Biochemist: The target is an ImmA/IrrE family metallo-endopeptidase from Lactiplantibacillus plantarum, possibly just one domain of it. Our binder is a 64-residue miniprotein.

Target: MNVQFNNLGSNIYGYNNNSHRIPMIVINNTIDERTQDGVCYHEIFHIRHHKGFNTQFFAINTTSFLSDDNETEANKFMLAMLKEEYGWSKQEDVLDFLDFFKLPHELASLI

Starting binder: SLSEKEFYKIYKELDESFNKLLEEISKRGKATPEEERQIDNYQIAFDKLYKEFKASGGSFSAFA

This is the structural model for those sequences.
Amino acid sequence: MNVQFNNLGSNIYGYNNNSHRIPMIVINNTIDERTQDGVCYHEIFHIRHHKGFNTQFFAINTTSFLSDDNETEANKFMLAMLKEEYGWSKQEDVLDFLDFFKLPHELASLI
Amino acid sequence: SLSEKEFYKIYKELDESFNKLLEEISKRGKATPEEERQIDNYQIAFDKLYKEFKASGGSFSAFA
């Protein structure tokens, strides 16, 4: 899998190109490295489970970001993988978890 | 009966072995017919793993 880091401005976390046998992920290089870890999982999920679906992962804190079923599924996967990778438990504050990864608090509804 | 922890472990193992295959292909610039079949099999394995997780009542809601 090819991963590139580019400046995507302030509105986009990343995107993927899943039209080839070797897919590509582009991650915004202006965001925190812990956030980048999450973006990678989010895009990996789209590549593997939402074939032919080219999306941009928006940093904008909007209801359209949270209302898309495919985006919701990818975000749930991202949060679960980060939780297991960093050893967070169900007894920890969900907002502290999101703050550690510098992810929007609107994602708390997915947890 | 696949827990989030078991899902994570198996997913990471699949991901690691798949990336090793893709690296070998990249070094030669072209996949063999056998390697093309392996790519398809990995994709099937990822789909099956996620479907099994969902079917066993799995949820990515560990903070409940």

What is the site like?

Structural biologist: It is mostly helical. Target F45, F77, A80 and M81 offer a nonpolar surface, bordered by R48, H49 and E73, with R21 and K51 in loops. The binder meets it with two helices and a C-terminal loop. All structures and outcomes here are computed, not measured.

Biochemist: Each mutant is built on the best design so far, the incumbent. Take Y8->L/Y11->F/Q43->D. In the first helix, Y8 lies against target M81, E84 and E85, and Y11 hydrogen-bonds to R48. In the second, Q43 hydrogen-bonds to K51 and the R48 backbone.

Structural biologist: The modelled interface improves, making this the incumbent. L8 settles on target F77, A80 and M81, F11 contacts I44, R48, H49 and F77, and D43 forms a salt bridge with K51. Nonpolar side chains probably suit that greasy patch, though the credit is shared.

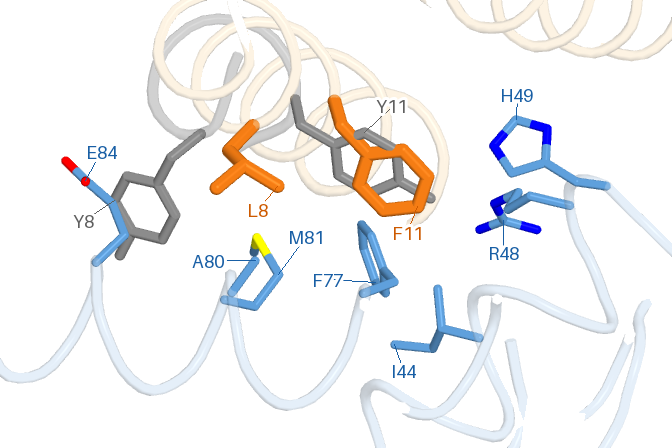
Y11->F and Y8->L near target R48, H49, F77 and M81, with old side chains gray, new ones orange and target residues blue. The close-ups each come from a single predicted structure, whose polar contacts are dashed; the text goes by what most predictions agree on, which may be fewer bonds.

Biochemist: What about L8->I/D15->V/F18->L/F46->Y? L8 sits on that patch, D15 pairs with target R48, F18 leans on R48, and F46 touches R48 and H49.

Structural biologist: It is predicted to be strongly deleterious, with no reliable binding pose. Several partners of R48 change at once, and beta-branched isoleucine and valine favor helices less, so either may contribute.

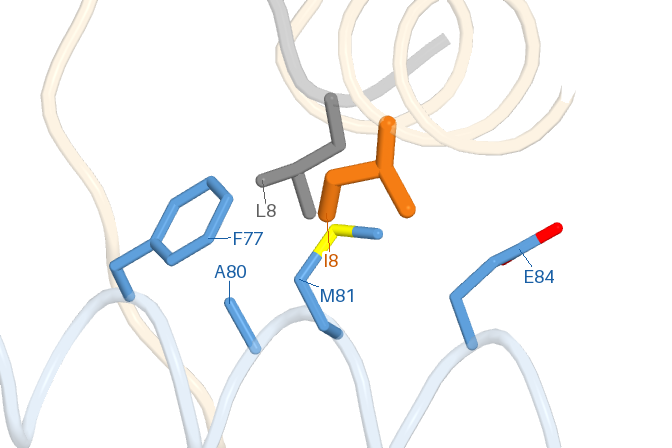
L8->I beside target F77, A80, M81 and E84.

Biochemist: And E36->A/F46->L? Both are in the second helix, E36 bridging to target R21 and F46 against R48 and H49.

Structural biologist: Expect a much weaker binder; the prediction cannot place it with confidence. Alanine cannot form a salt bridge and leucine lacks a flat ring, but I can't separate those losses.

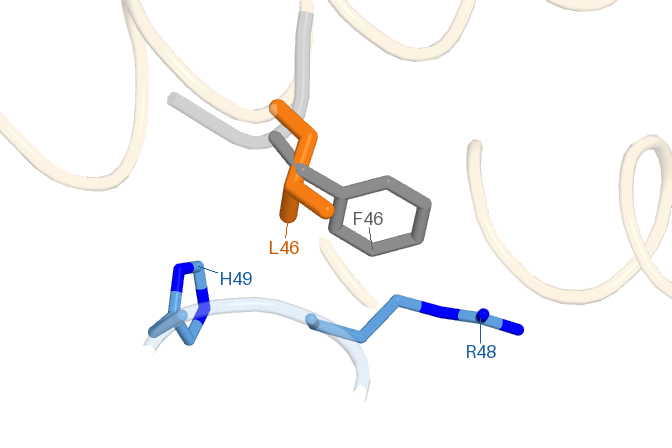
F46->L beside target R48 and H49.

Biochemist: Consider F7->Y/L22->E/A62->I. F7 rests on target F77, L22 on M1, and A62, in the loop, on L79, A80 and K83.

Structural biologist: These swaps are predicted to be beneficial and are carried forward. Y7 keeps F77 and adds a hydrogen bond to target H49. E22 pairs with R48, touches I22 and hydrogen-bonds to the M1 backbone, while I62 extends to I111. Each plausibly adds something while preserving nearby packing.

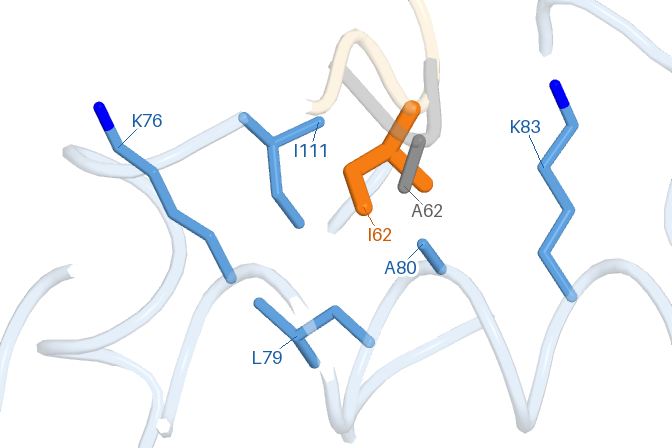
A62->I among target L79, A80, K83 and I111.

Biochemist: How does E4->V/Y7->M/F46->M/I62->R fare? E4 only grazes target A80, Y7 and F46 both meet H49, and I62 lies by L79 and I111.

Structural biologist: The modelled interface deteriorates sharply, leaving no trustworthy pose. Two aromatic rings disappear, and arginine brings positive charge into a largely nonpolar spot beside target K83. Any of that could be responsible.

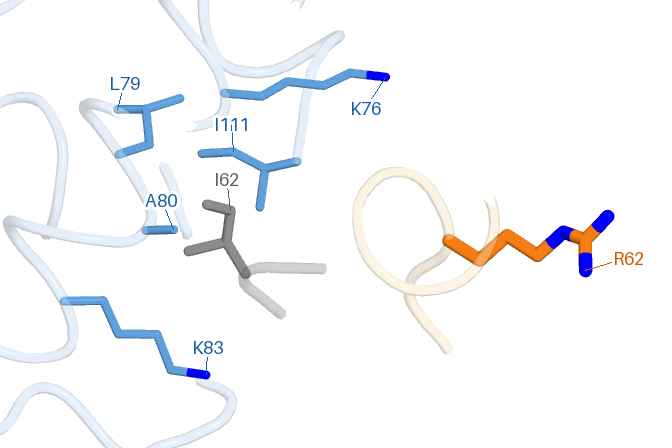
I62->R near target K76, L79, K83 and I111.

Biochemist: Suppose we take L8->Y/F11->L/E22->K. L8 and F11 both cover target F77, and E22 is paired with R48.

Structural biologist: That is expected to be a far weaker binder, without a dependable pose. The starting design accommodates tyrosine at 8, so I would sooner suspect the lost ring at 11 or lysine facing the target's arginine.

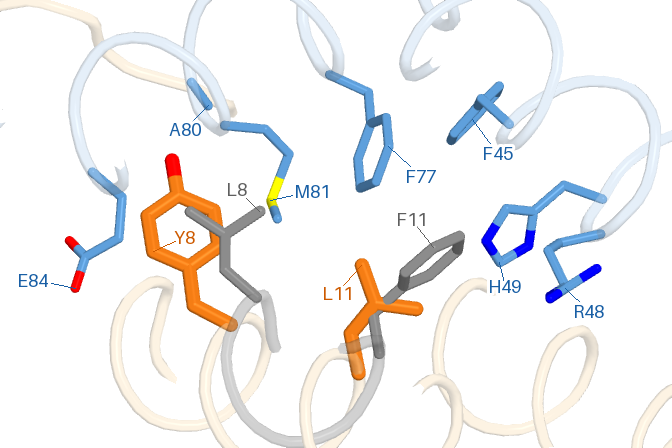
F11->L and L8->Y near target R48, H49, F77 and M81.

Biochemist: What of L8->K/F18->K/K54->T? L8 touches target F77, A80, M81 and E84, F18 lies on R48, and K54 bridges to E73.

Structural biologist: Strongly deleterious, according to the prediction, which finds no convincing placement. The lysines would put charge on the nonpolar patch and beside R48, and threonine cannot replace the salt bridge. All are plausible costs.

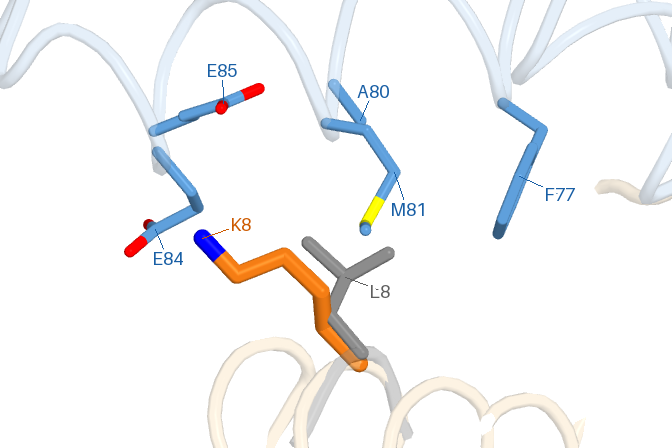
L8->K beside target F77, A80, M81 and E84.

Biochemist: Then F11->Q/N19->Q/F63->M. F11 spans target I44, R48, H49 and F77. N19 hydrogen-bonds to R48 and the M1 backbone, and F63, in the loop, contacts W88, K90, V94, F97 and I111.

Structural biologist: The modelled interface deteriorates greatly. Q11 hydrogen-bonds to H49 and keeps F77, but lets go of I44 and R48. Q19 only brushes its former partners, and M63 retains just V94 and I111. The thinner contact probably explains it.

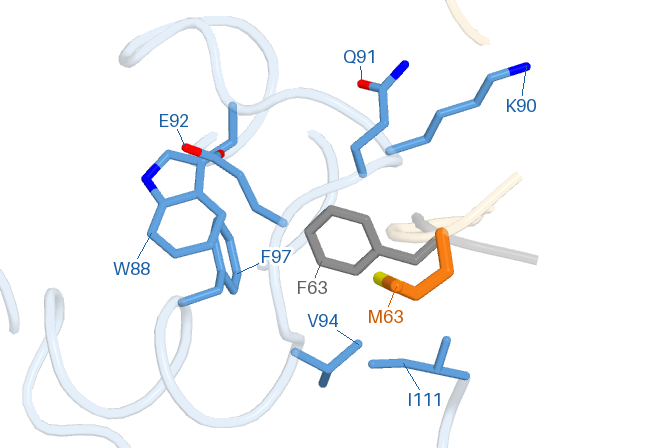
F63->M near target W88, V94, F97 and I111.

Biochemist: How about K12->R/D15->Q/E36->D/D43->E? K12 has no persistent partner in the incumbent, while D15, E36 and D43 form salt bridges with target R48, R21 and K51, respectively.

Structural biologist: This mutant is expected to be a stronger binder and takes over. R12 lies against target M81, Q15 hydrogen-bonds to R48, and D36 and E43 keep their salt bridges, with D36 also making a backbone hydrogen bond to R21. The gain may come from better-fitting side-chain lengths, but no swap is isolated.

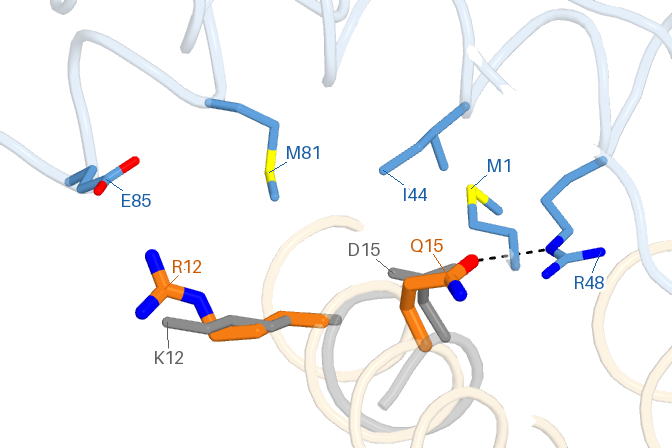
D15->Q and K12->R near target I44, R48 and M81.

Biochemist: And E22->D/F60->W? E22 reaches target M1, I22 and R48, and F60, in the loop, nestles among F45, K76, F77 and A80.

Structural biologist: The prediction is heavily deleterious, and the pose becomes uncertain. Both swaps conserve chemistry but change size: aspartate may fall short of its partners, and tryptophan may be too bulky.

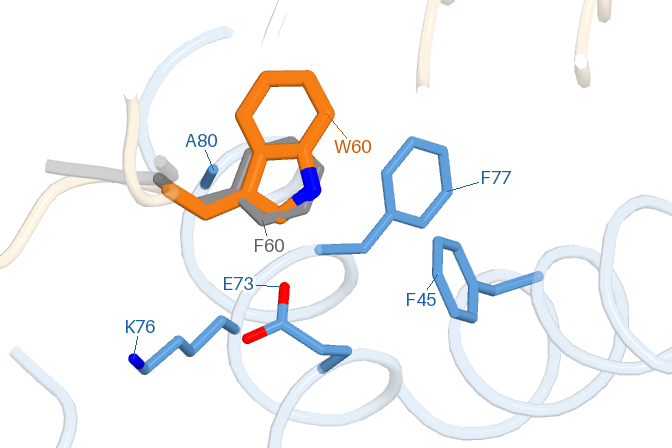
F60->W among target F45, K76, F77 and A80.

Biochemist: Take E22->K/I25->V. E22 has that salt bridge to R48, and I25, a helical turn away, touches target I22.

Structural biologist: A much weaker binder is expected, with no credible pose. Lysine at 22 appears in a second mutant that fares badly, consistent with repulsion from R48, although the smaller valine may also cost packing.

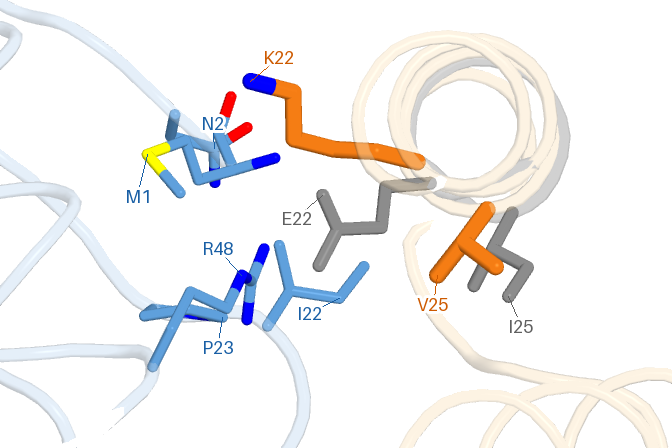
E22->K and I25->V near target M1, I22 and R48.

Biochemist: What happens with E4->Q/Q15->N/F63->N? E4 skims target A80, Q15 hydrogen-bonds to R48, and F63 lies among residues including W88, V94, F97 and I111.

Structural biologist: It is predicted to be neutral, so the incumbent stays. Q4 and N15 behave like their predecessors. N63 keeps only target K90, while binder I62 picks up F97 and S26 hydrogen-bonds to target N2. Those gains may compensate, but the ring at 63 seems less important than its contacts suggest.

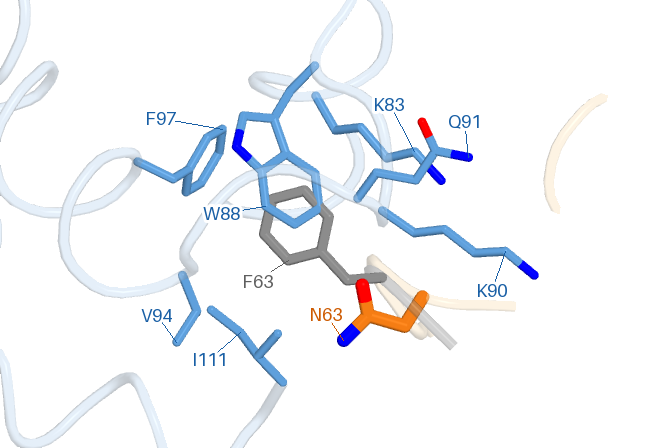
F63->N near target W88, K90, V94 and F97.

Biochemist: Consider E22->F/I62->L. E22 bonds to target R48 and the M1 backbone, and I62 contacts K76, L79, A80, K83 and I111.

Structural biologist: Here the modelled interface deteriorates badly. F22 rests on target M1, N2 and I22 but loses both polar interactions, and L62 no longer packs against K76 or K83. Binder I25 and F46 also lose contacts, so the fit may shift more widely.

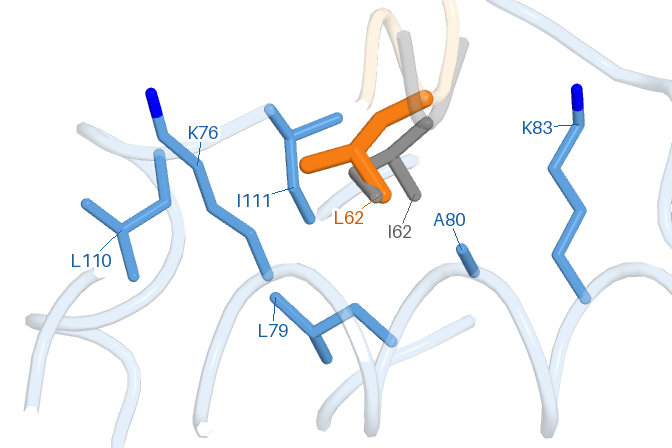
I62->L among target K76, L79, K83 and I111.

Biochemist: What about D40->K/F60->Y/S61->T? D40 pairs with target R21, F60 sits among F45, K76, F77 and A80, and S61 has no lasting contact.

Structural biologist: It is predicted to be deleterious, though less severely. K40 finds no stable partner, Y60 trades A80 for E73 and a backbone hydrogen bond with K76, and T61 touches E73. Reversing the charge beside R21 is a likely cost that the loop's new contacts don't offset.

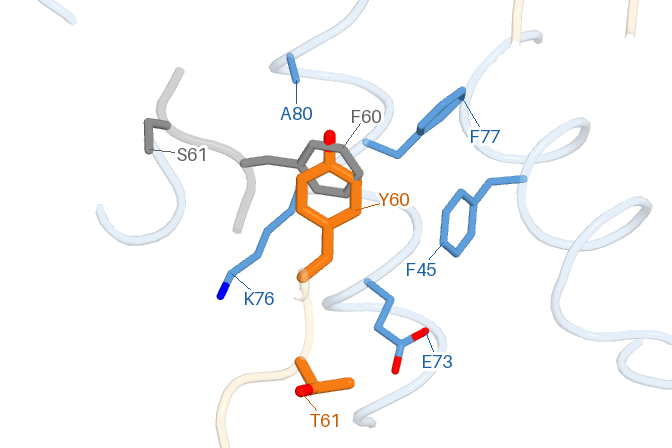
F60->Y and S61->T near target F45, E73, K76 and F77.

Biochemist: And F11->I/F46->Y/K54->Q/F63->Q? F11 and F46 both contact target R48 and H49, K54 just reaches E73, and F63 lies by W88 and F97.

Structural biologist: Expect a far weaker binder, with no well-defined pose. Since a mutant with an amide at 63 holds its own, I suspect positions 11 and 46 more.

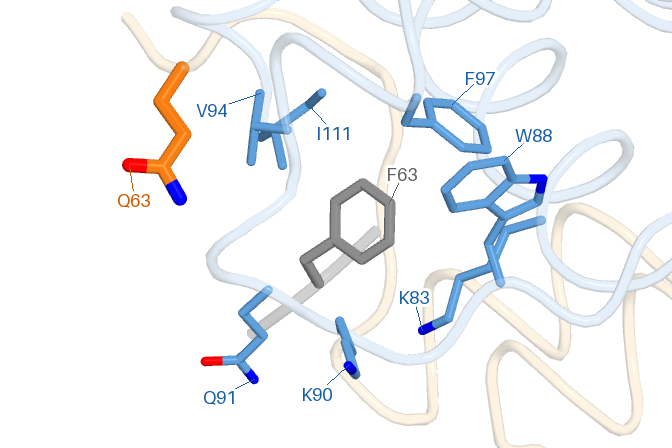
F63->Q near target W88, V94, F97 and I111.

Biochemist: How does K5->R/Y50->M do? K5 makes only glancing contact with target E84, and Y50, in the second helix, lies against F45 and H49.

Structural biologist: The modelled interface deteriorates steeply, and no pose is reliable. The swap at 5 is conservative and peripheral, so losing the tyrosine ring is the likelier cause.

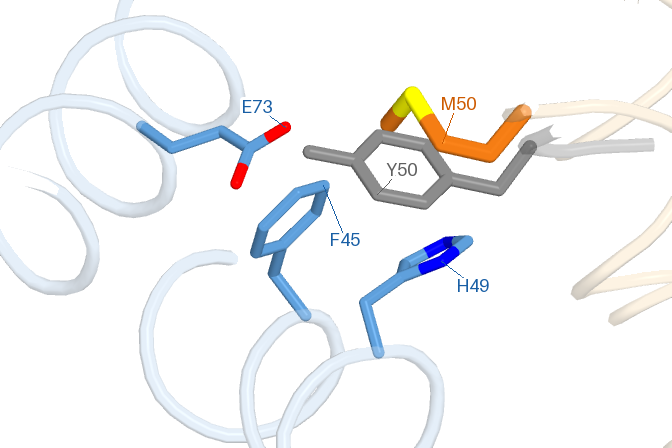
Y50->M beside target F45, H49 and E73.

Biochemist: Suppose it is F11->Q/S26->A/D40->E/S61->N. F11 covers target I44, R48, H49 and F77, S26 brushes N2 and I22, D40 bridges to R21, and S61 holds nothing consistently.

Structural biologist: That is predicted to be highly deleterious, again without a secure placement. Every mutant replacing F11 fares badly, which points to that ring, although other swaps always accompany it.

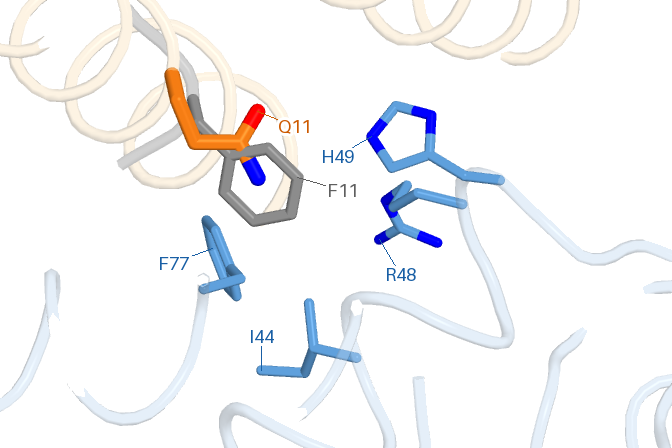
F11->Q among target I44, R48, H49 and F77.

Biochemist: What of N19->S/S59->V? N19 hydrogen-bonds to the backbone of target M1, and S59, in the loop, grazes K76.

Structural biologist: The modelled interface improves, and this becomes the incumbent. Neither new residue makes a persistent target contact. Binder S26 gains a hydrogen bond to target N2, but Y50 loses F45, so the contacts don't really explain the gain.

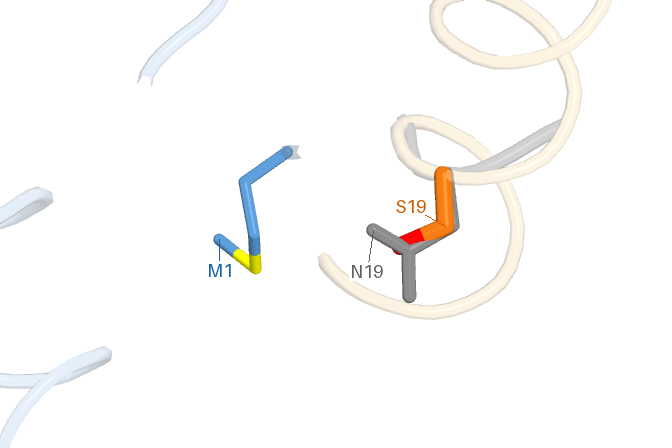
N19->S near target M1.

Biochemist: And R12->K/E22->N/D36->L/E43->F? R12 hydrogen-bonds to target Y41 and touches M81. E22 and D36 pair with R48 and R21, while E43 now only skirts R21 and K51.

Structural biologist: It is expected to be a much weaker binder, and its pose is unresolved. Removing these acids from a positively charged stretch of the target probably sacrifices charge complementarity.

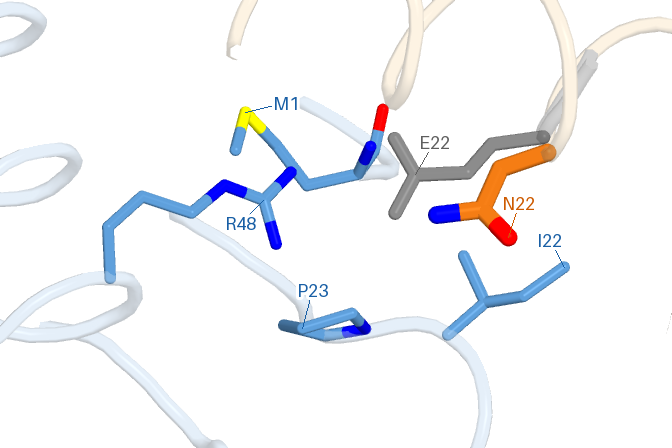
E22->N near target M1, I22 and R48.

Biochemist: So which design is best overall?

Structural biologist: The N19->S/S59->V mutant. Relative to the start it carries F7->Y/Y8->L/Y11->F/K12->R/D15->Q/N19->S/L22->E/E36->D/Q43->E/S59->V/A62->I. Its interface is confidently modelled, and it is expected to be a far stronger binder.

Final binder: SLSEKEYLKIFRELQESFSKLEEEISKRGKATPEEDRQIDNYEIAFDKLYKEFKASGGVFSIFA

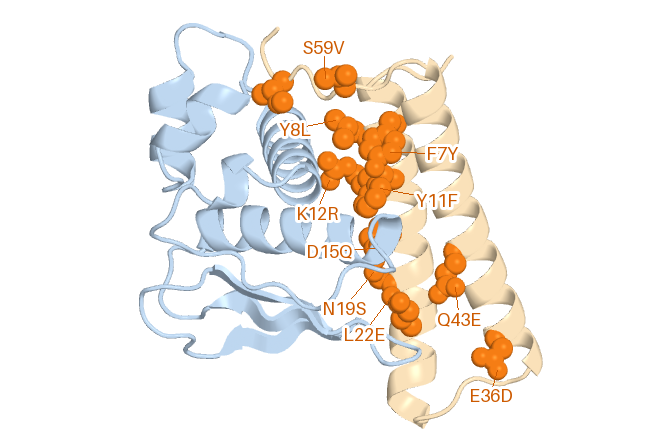
The whole final complex, with the target pale blue, the binder pale orange and side chains that differ from the start as orange spheres.

Biochemist: What does this target want from a binder?

Structural biologist: Because the swaps come in groups, the lessons for single positions are inferences. The predictions favor a nonpolar, largely aromatic center: binder Y7, L8, F11 and F60 around target F77, F18 and F46 against R48, Y50 against H49, and I62 by L79 and I111.

Around that, they favor polar partners: glutamate at binder 22 and an amide at 15 for target R48, acids at 36 and 40 for R21, and arginine at 12 for Y41 and M81. Binder positions 4 and 63 look more forgiving, and 19 needs no direct contact.

They disfavor positive charge facing the target's arginines or its nonpolar patch, and giving up the rings at binder 11, 46 and 50. Even conservative swaps at 22, 46, 60 and 62 appear only in mutants predicted to bind more weakly, so size and shape seem to matter as well as chemistry.